Substitutions in a nanobody against a DUF4342 domain-containing protein

Target, a DUF4342 domain-containing protein from Bacillota (possibly a single domain of it): MDSHIKNLNLNLEMIKWVQQEKNSATDQWLQEGDFTRKKEQELAQFHSLKLKSTQLKGRIKWIVPLTIGGTIALTFVSPYLTPIGLAFGLGVTSYHLIKSKEYQKKYNATDFTRIHLEREVLDDKEKLKQMEQYRNQLDEERKRLNREQLEQLQKTEEEKTGIRHRLDSYVLIKPKDDVQYPLTVEEQKELDNYKAKVLQLKQQ

Starting nanobody: QVQLVETGGGLVQPGGSLRLSCTASGFKGDIPLLTWYRQAPGKQRELVAVIIGPSGITNYTDSVRGRFTISRDNTKNMVYLQMNSLKPEDTAVYYCNVNLSTSWGQGTQVTVSS

The predicted pose of the binder on its target:
């Protein structure tokens, strides 16, 4: 039984092209995502410096009363221990202040780089959203073309045999990248118009 | 893993006939789709014929329509390409493939020459 499946080669070339475009868009989307993640990691390292500074300052709130209480306790043992308790508390307080200022100074040194990088990450996230939308639109278009092929197969079989089988009884003919599907002049023009229409989705 | 073996090629005079066979192994159940391709020297591989669907509907590239006939034997998991009225431009390596395979077999050489 010889049947003519309308526009099979055109459908196969459209599916092939859309899959290739989706693969390219996916690779670009993943690559851009990796760049953005690395920038976010660098920002997190910069912000950890501020967090460390704040934590060290916060510990001083507890060191002062512990020093007073501990020095009082040592003074009950011997009044000659009073200066030792005060010196120890001053030393611990001085260490936390010095380290907190050291981390704040490192954080402040990143101001220019950090501000620039934060703006880059925001821009990258908007770009990533647009790239994901385009990729998803290509995937929906691929699904539409696949369904169109299966419907044409079902229609062709019904016209030849009078029997309508379920759509899920057909297996999709997947185009192969290394195979040429010859087109008429009219089909080639239709393919070129289709490609142009799909590429306009990038501009949305 | 699906294995595809093409056989039946050879040298034939213009106007002659050949019958190519494709044996599939490593397949669960019936072959749902089989496609014949060909690659002429210096050219890209091209679609020749397809057989699909429960009723075995067929489609052919225009250059072979009416001369080639694709058929299948589901009991043997074999697909055939009957090539009649062969022309020198039909000279190529012929390959079969299924929808699930991403690789090619060795193919079978068909040469049409006087």
């Amino acid at each position: 039984m010889d049947s003519h499946i309308k526009n099979l080669n055109l459908n196969l070339e459209m599916i092939k092209w859309v899959q290739q475009e989706k693969n390219s868009a996916t690779d670009q989307w993943l690559q851009e995502g990796d760049f953005t993640r690395k920038k976010e990691q660098e920002l997190a390292q910069f912000h950890s410096l501020k967090l460390k500074s704040t934590q060290l300052k916060g510990r001083i709130k507890w060191i002062v009363p512990l020093t007073i209480g501990g020095t009082i306790a040592l003074t009950f043992v011997s009044p000659y221990l009073t200066p030792i308790g005060l010196a120890f508390g001053l030393g611990v307080t001085s260490y936390h202040l010095i380290k907190s200022k050291e981390y704040q100074k490192k954080y402040n040194a990143t101001d220019f780089t950090r501000i620039h990088l934060e703006r880059e990450v925001l821009d990258d996230k908007e770009k990533l959203k647009q790239m994901e939308q385009y990729r998803n639109q290509l995937d929906e278009e691929r699904k539409r073309l696949n369904r169109e092929q299966l419907e044409q197969l079902q229609k062709t079989e019904e016209e030849k045999t009078g029997i309508r089988h379920r759509l899920d009884s057909y297996v999709l003919i997947k185009p192969k990248d290394d195979v040429q599907y010859p087109l008429t002049v009219e089909e080639q023009k239709e393919l070129d118009n289709y490609k142009a229409k799909v590429l306009q989705l990038k501009q949305q | 893993q699906v294995q595809l073996v093409e056989t039946g090629g050879g040298l034939v005079q213009p106007g002659g006939s050949l019958r190519l066979s494709c044996t599939a192994s490593g397949f669960k159940g019936d072959i749902p789709l089989l496609t014949w391709y060909r690659q002429a020297p210096g050219k890209q591989r091209e679609l020749v014929a397809v057989i699909i669907g429960p009723s075995g509907i067929t489609n052919y590239t225009d250059s072979v329509r009416g001369r080639f006939t694709i058929s299948r034997d589901n009991t043997k998991n074999m697909v055939y390409l009957q090539m009649n009225s062969l022309k020198p431009e039909d000279t190529a390596v012929y390959y079969c493939n299924v929808n699930l395979s991403t690789s090619w077999g060795q193919g079978t050489q068909v040469t049409v020459s006087s």

The site combined the target's N-terminal segment, a helix bearing Leu153 and Glu157, and a loop running from Val171 past Tyr181. In the starting model, the binder's CDR2 met the N-terminus and the helix, while CDR1, CDR3 and the framework lay along the loop. All structures and outcomes here were computed, and none was measured experimentally. Numbering is sequential along each chain and follows no antibody scheme. Each variant was made from, and compared with, the best design so far, called the reference.

1. The binder was altered by I52V/P54Y in CDR2, and its predicted grip on the target loosened greatly. Binder Ile52 had rested against target Leu153 and Ile173, and Pro54 against target His165 and Tyr170. The pair shortened one hydrophobic side chain and replaced a rigid proline with a bulky aromatic. The variant could not be placed reliably on the target, and neither substitution could be blamed alone.

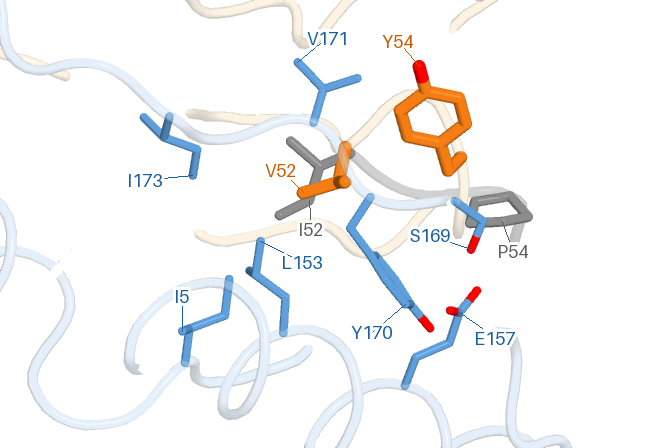
I52V/P54Y laid onto the reference pose near target Leu153, Tyr170 and Ile173, with old side chains gray, new ones orange and target residues blue. In every panel, a dashed line is a polar contact in that particular model; only those that persist from model to model count as bonds in the text.

2. Relative to the reference, P54E/T58S made the nanobody a poorer predicted binder. Besides removing the proline, it took a methyl group from CDR2 Thr58, which had hydrogen-bonded to the backbone of target Met1 and Ser3. No dependable pose emerged to show what became of those bonds.

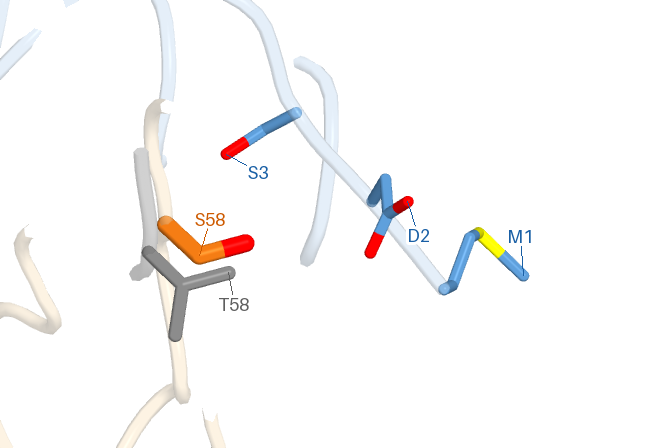
T58S beside target Met1, Asp2 and Ser3.

3. On this prediction, P32M in CDR1 would make binding weaker. Binder Pro32 had lain against target Val171. Methionine is also nonpolar but much more flexible; with the variant's placement uncertain, contacts offered no explanation.

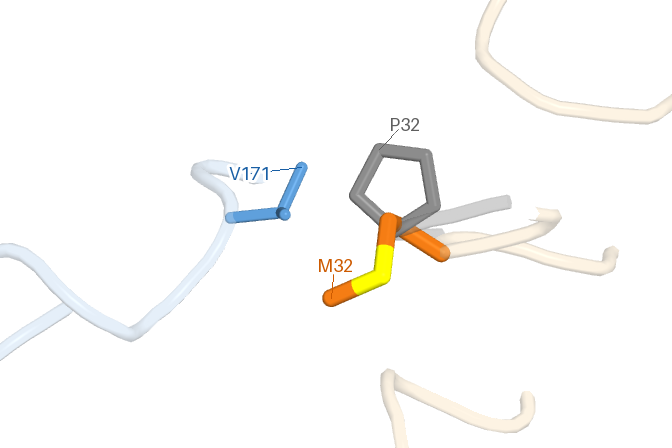
P32M beside target Val171.

4. CDR2 was altered by N59Y, and the modelled grip tightened. Binder Asn59 had touched target Ile5 and Leu8 and hydrogen-bonded to the Ile5 backbone. Tyr59 instead lay against target Leu8 and Asn9 and hydrogen-bonded to Asn9, suggesting that a ring with a polar tip suited this mixed helical surface. Binder Thr61 also gained a bond to target Asn9, and the backbone bond of binder Ser55 moved from target Glu157 to Lys160. Target Asp2 lost its contact with binder Tyr60 and its salt bridge with binder Arg65. This variant became the reference.

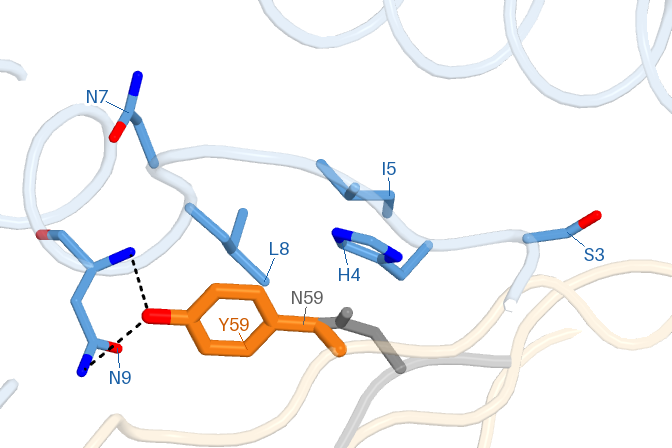
N59Y beside target Ile5, Leu8 and Asn9.

5. Relative to the new reference, I52V alone gave a poorer predicted binder. Where the CDR2 isoleucine had packed against target Leu153 and Ile173, valine only grazed them. One carbon less apparently left it too short to bridge the target's helix and loop.

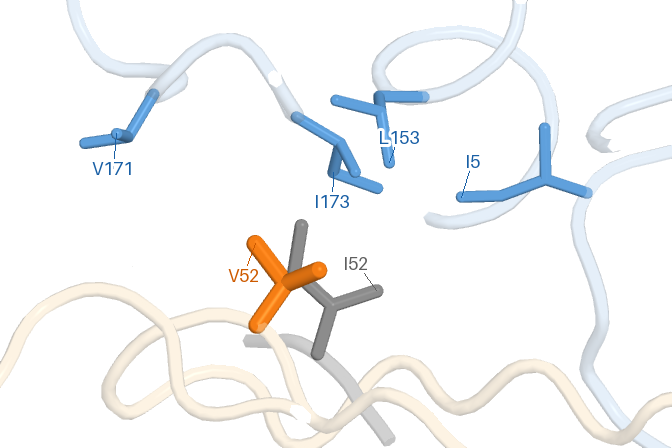
I52V near target Leu153, Val171 and Ile173.

6. P54R was predicted to make binding much weaker. Binder Pro54 had no persistent target contact in this reference, yet with arginine there the complex could no longer be modelled with confidence. The proline may have mattered by shaping CDR2.

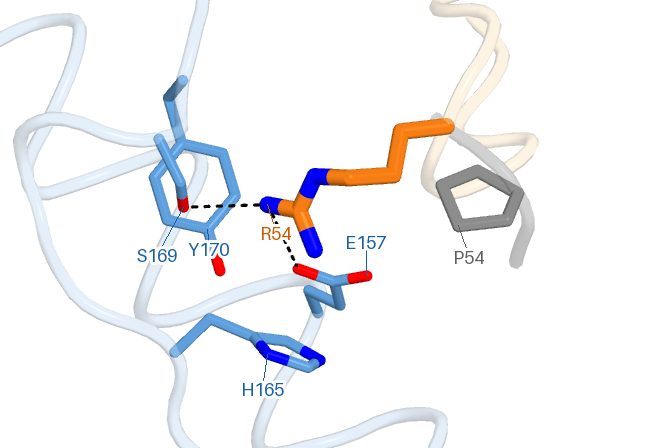
P54R near target Glu157, His165, Ser169 and Tyr170.

7. With S55E in CDR2, the computed grip loosened sharply. Binder Ser55 had packed against and hydrogen-bonded to target Glu157, while its backbone bonded to target Lys160. Glutamate kept the packing but neither bond, and put a negative charge beside another, which was probably unfavorable. Binder Leu47 also lost its backbone pairing with target Gln180.

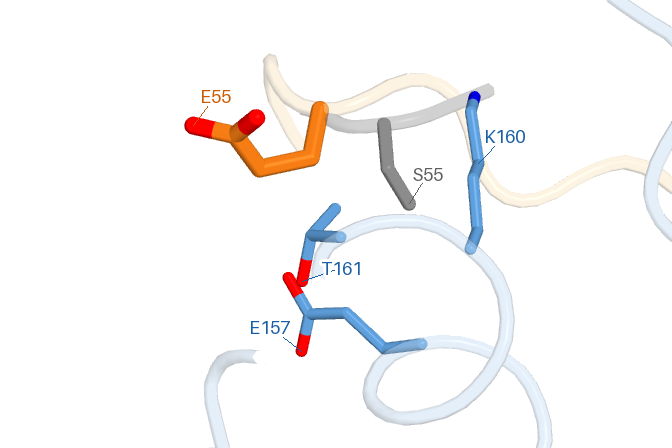
S55E beside target Glu157, Lys160 and Thr161.

8. Against the reference, S55K made a far poorer predicted binder. Lysine might have paired with target Glu157, but it merely brushed that residue and target His165 and Ser169. The serine's hydrogen bonds disappeared, as did the backbone pairing of binder Thr58 with target Ser3. Since both charges fared badly, small size and hydrogen-bond geometry seemed more important here than charge.

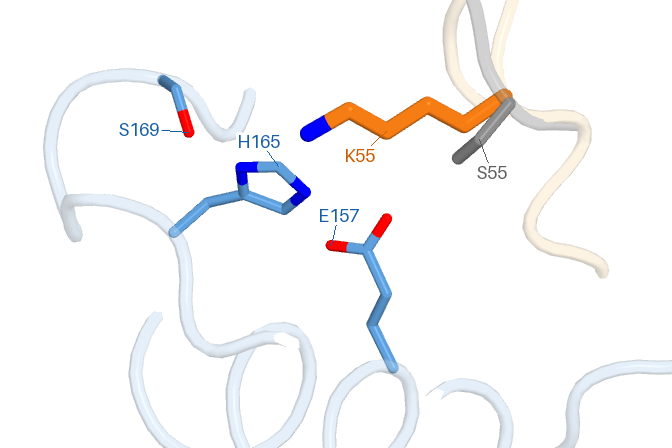
S55K near target Glu157, His165 and Ser169, with the old binder laid onto the new pose.

9. By the calculation, T58S alone would weaken binding. Binder Thr58 had paired backbone to backbone with target Ser3 and Ile5, whereas Ser58 made only glancing contact with target Asp2, Ser3 and His4. Threonine's branched side chain favors an extended backbone, and may have held this stretch of CDR2 in register with the target's N-terminus.

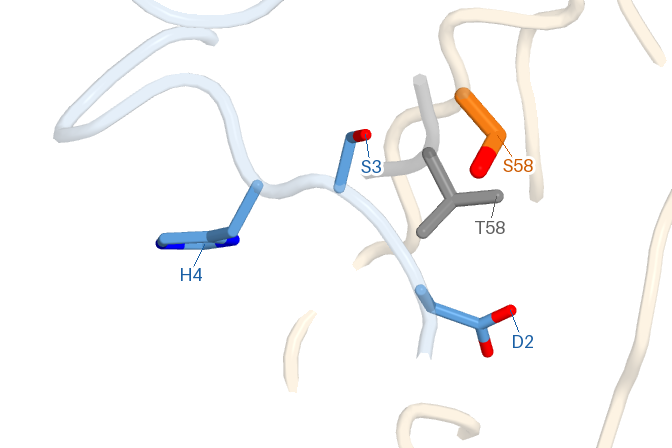
T58S beside target Asp2, Ser3 and His4.

10. The binder was altered by I57S, and its predicted hold slackened greatly. CDR2 Ile57 had sat against target Ile5, Thr156 and Glu157, linking the N-terminus and the helix. Serine formed hydrogen bonds to target Ser3 and Glu157, but these apparently could not replace the nonpolar packing. The bonds from binder Ser55 to target Lys160 and from binder Thr61 to target Asn9 were also lost.

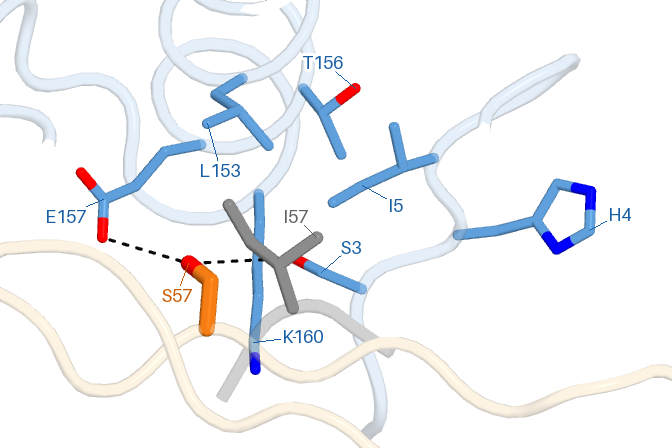
I57S among target Ser3, Ile5, Thr156 and Glu157.

11. Relative to the reference, S55W/T58S gave a much poorer binder in the model. Binder Trp55 spread across target Glu157, His165, Ser169 and Tyr170 but lacked the serine's hydrogen bonds, and binder Ser58 held no lasting contact. T58S had already been unfavorable alone, so the tryptophan's share was unclear, but its broader packing did not rescue the pair.

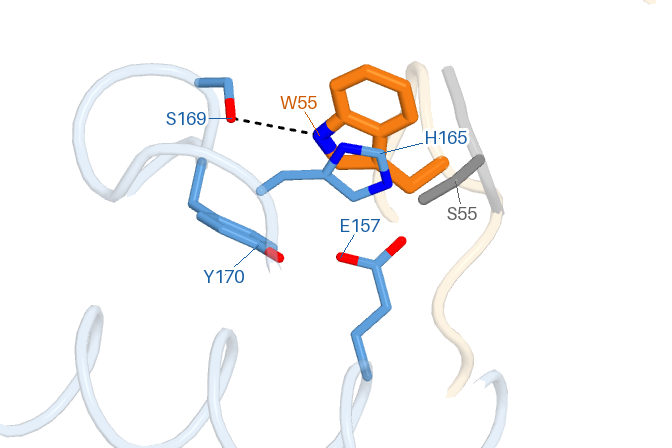
S55W near target Glu157, His165, Ser169 and Tyr170, with the old binder laid onto the new pose.

12. On this prediction, P54V would make binding far weaker. Neither proline nor valine consistently touched the target, but their neighbors were affected: binder Ile52 lost target Ile173, and binder Ser55 lost its packing and hydrogen bond with target Glu157. This supported the inference that Pro54 organized CDR2, which fitted every replacement tried there.

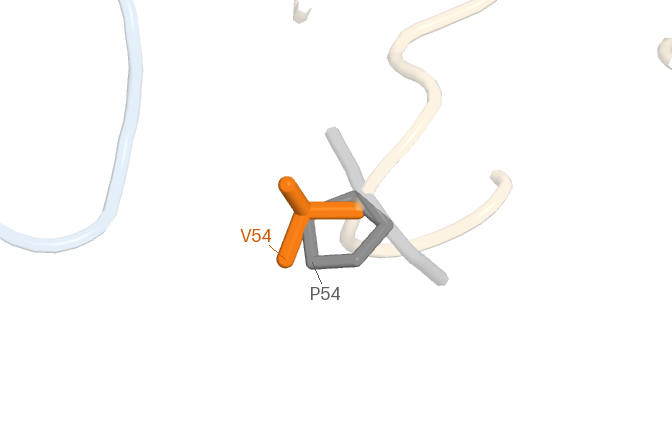
P54V with the old binder laid onto the new pose and no target residue close enough to draw.

13. CDR2 was altered by G56W/I57R, and the expected grip loosened greatly. Binder Gly56 had only skimmed target Lys160, while Ile57 had packed against target Ile5, Thr156 and Glu157. Added bulk at one position or charge at the other could have been responsible, but there was no trustworthy pose to distinguish them.

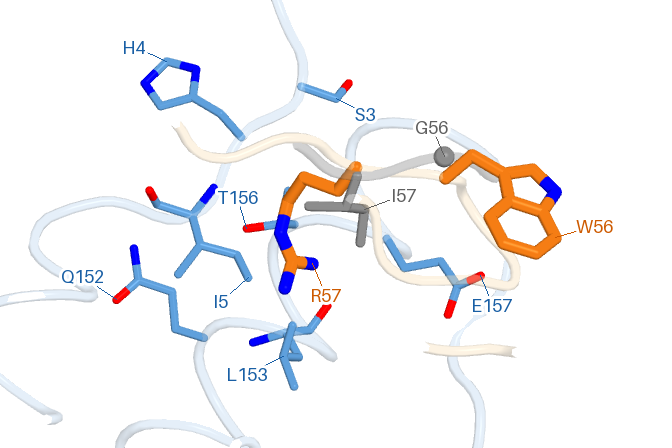
G56W/I57R laid onto the reference pose near target Ile5, Leu153, Thr156 and Glu157.

14. Compared with the reference, L33W in CDR1 made a better predicted binder. Leucine and tryptophan both rested on target Ile173, and the only added contact was between binder Thr61 and target Pro182. The larger ring may have covered the hydrophobic stretch of the target loop more fully, though the contacts did not establish this. The variant, carrying L33W and N59Y, became the reference.

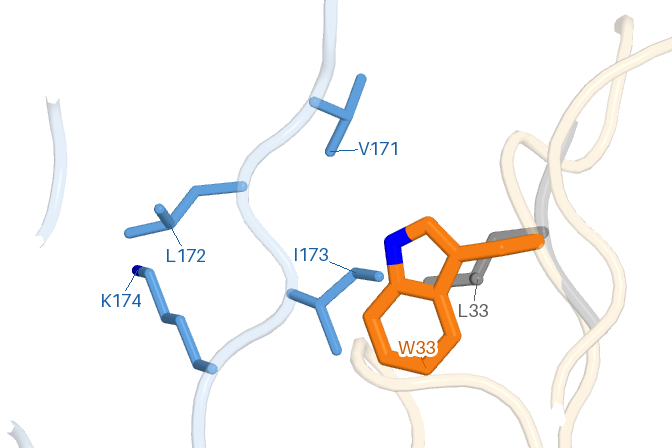
L33W beside target Val171, Leu172, Ile173 and Lys174.

15. P32M/G56Q was predicted to make binding stronger. Binder Met32 lay on target Val171 as proline had, and Gln56 kept glycine's backbone hydrogen bond to target Lys160. The differences lay elsewhere: binder Thr58 gained backbone pairing and packing with target His4, binder Tyr60 regained target Asp2, and binder Ile52 lost target Ile5. P32M alone had been unfavorable in the starting design, so either its effect depended on context or G56Q outweighed it. Both were carried into the new reference.

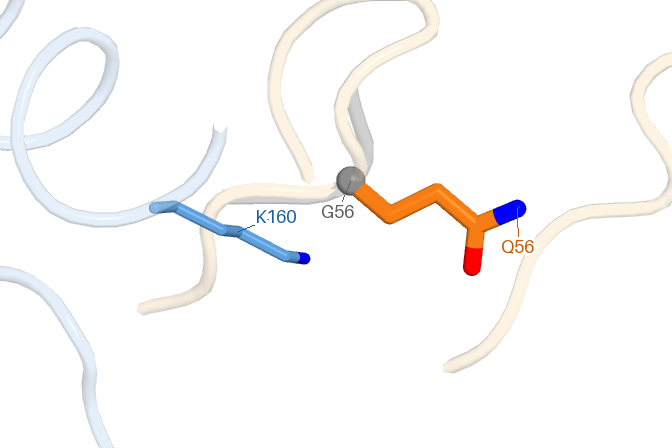
G56Q beside target Lys160.

16. The binder was altered by N97G in CDR3, and its predicted grip stayed about as it was. Binder Asn97 had scarcely reached target Lys176, and glycine made no regular contact, so this side chain probably contributed little. Binder Trp33 picked up target Val171, while binder Tyr60 let go of target Asp2 and Ser3. The reference was retained.

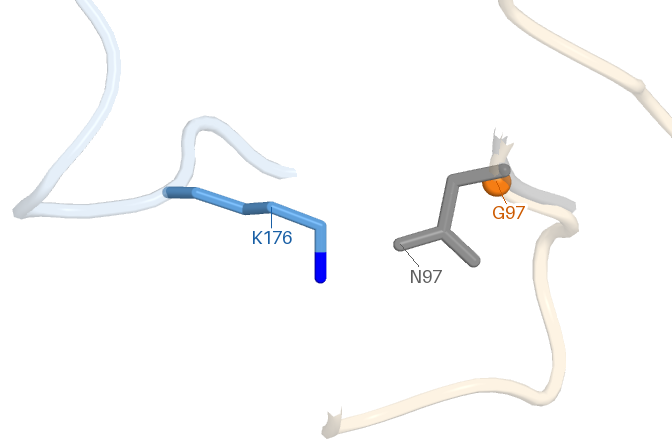
N97G near target Lys176.

The best design was variant 15, carrying P32M/L33W/G56Q/N59Y. Its interface was modelled with confidence, and it was predicted to bind far better than the starting nanobody.

Final sequence: QVQLVETGGGLVQPGGSLRLSCTASGFKGDIMWLTWYRQAPGKQRELVAVIIGPSQITYYTDSVRGRFTISRDNTKNMVYLQMNSLKPEDTAVYYCNVNLSTSWGQGTQVTVSS

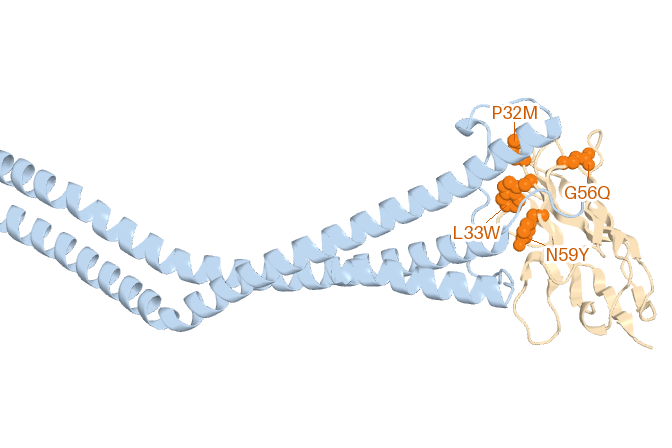
The final complex, with the target pale blue, the binder pale orange and the side chains that differ from the start shown as orange spheres.

The predictions favored a binder whose CDR2 joined the target's N-terminus to the Leu153–Lys160 helix. That meant isoleucines at binder positions 52 and 57 for nonpolar packing, proline at 54 probably for loop shape, a small hydrogen-bonding serine at 55, and threonine at 58 for backbone pairing. Aromatics were favored at two binder positions: Tyr59 against target Leu8 and Asn9, and Trp33 against target Ile173. Binder Met32 and Gln56 were supported only as a pair, while position 97 tolerated losing its side chain. Framework Tyr37, Gln44 through Leu47, and Trp104 held the target loop from Lys176 to Pro182, including a salt bridge from binder Arg45 to target Asp178, although none was varied. The predictions argued against trimming binder Ile52 or Thr58, making position 57 polar, replacing Pro54, or putting a long, charged side chain at 55.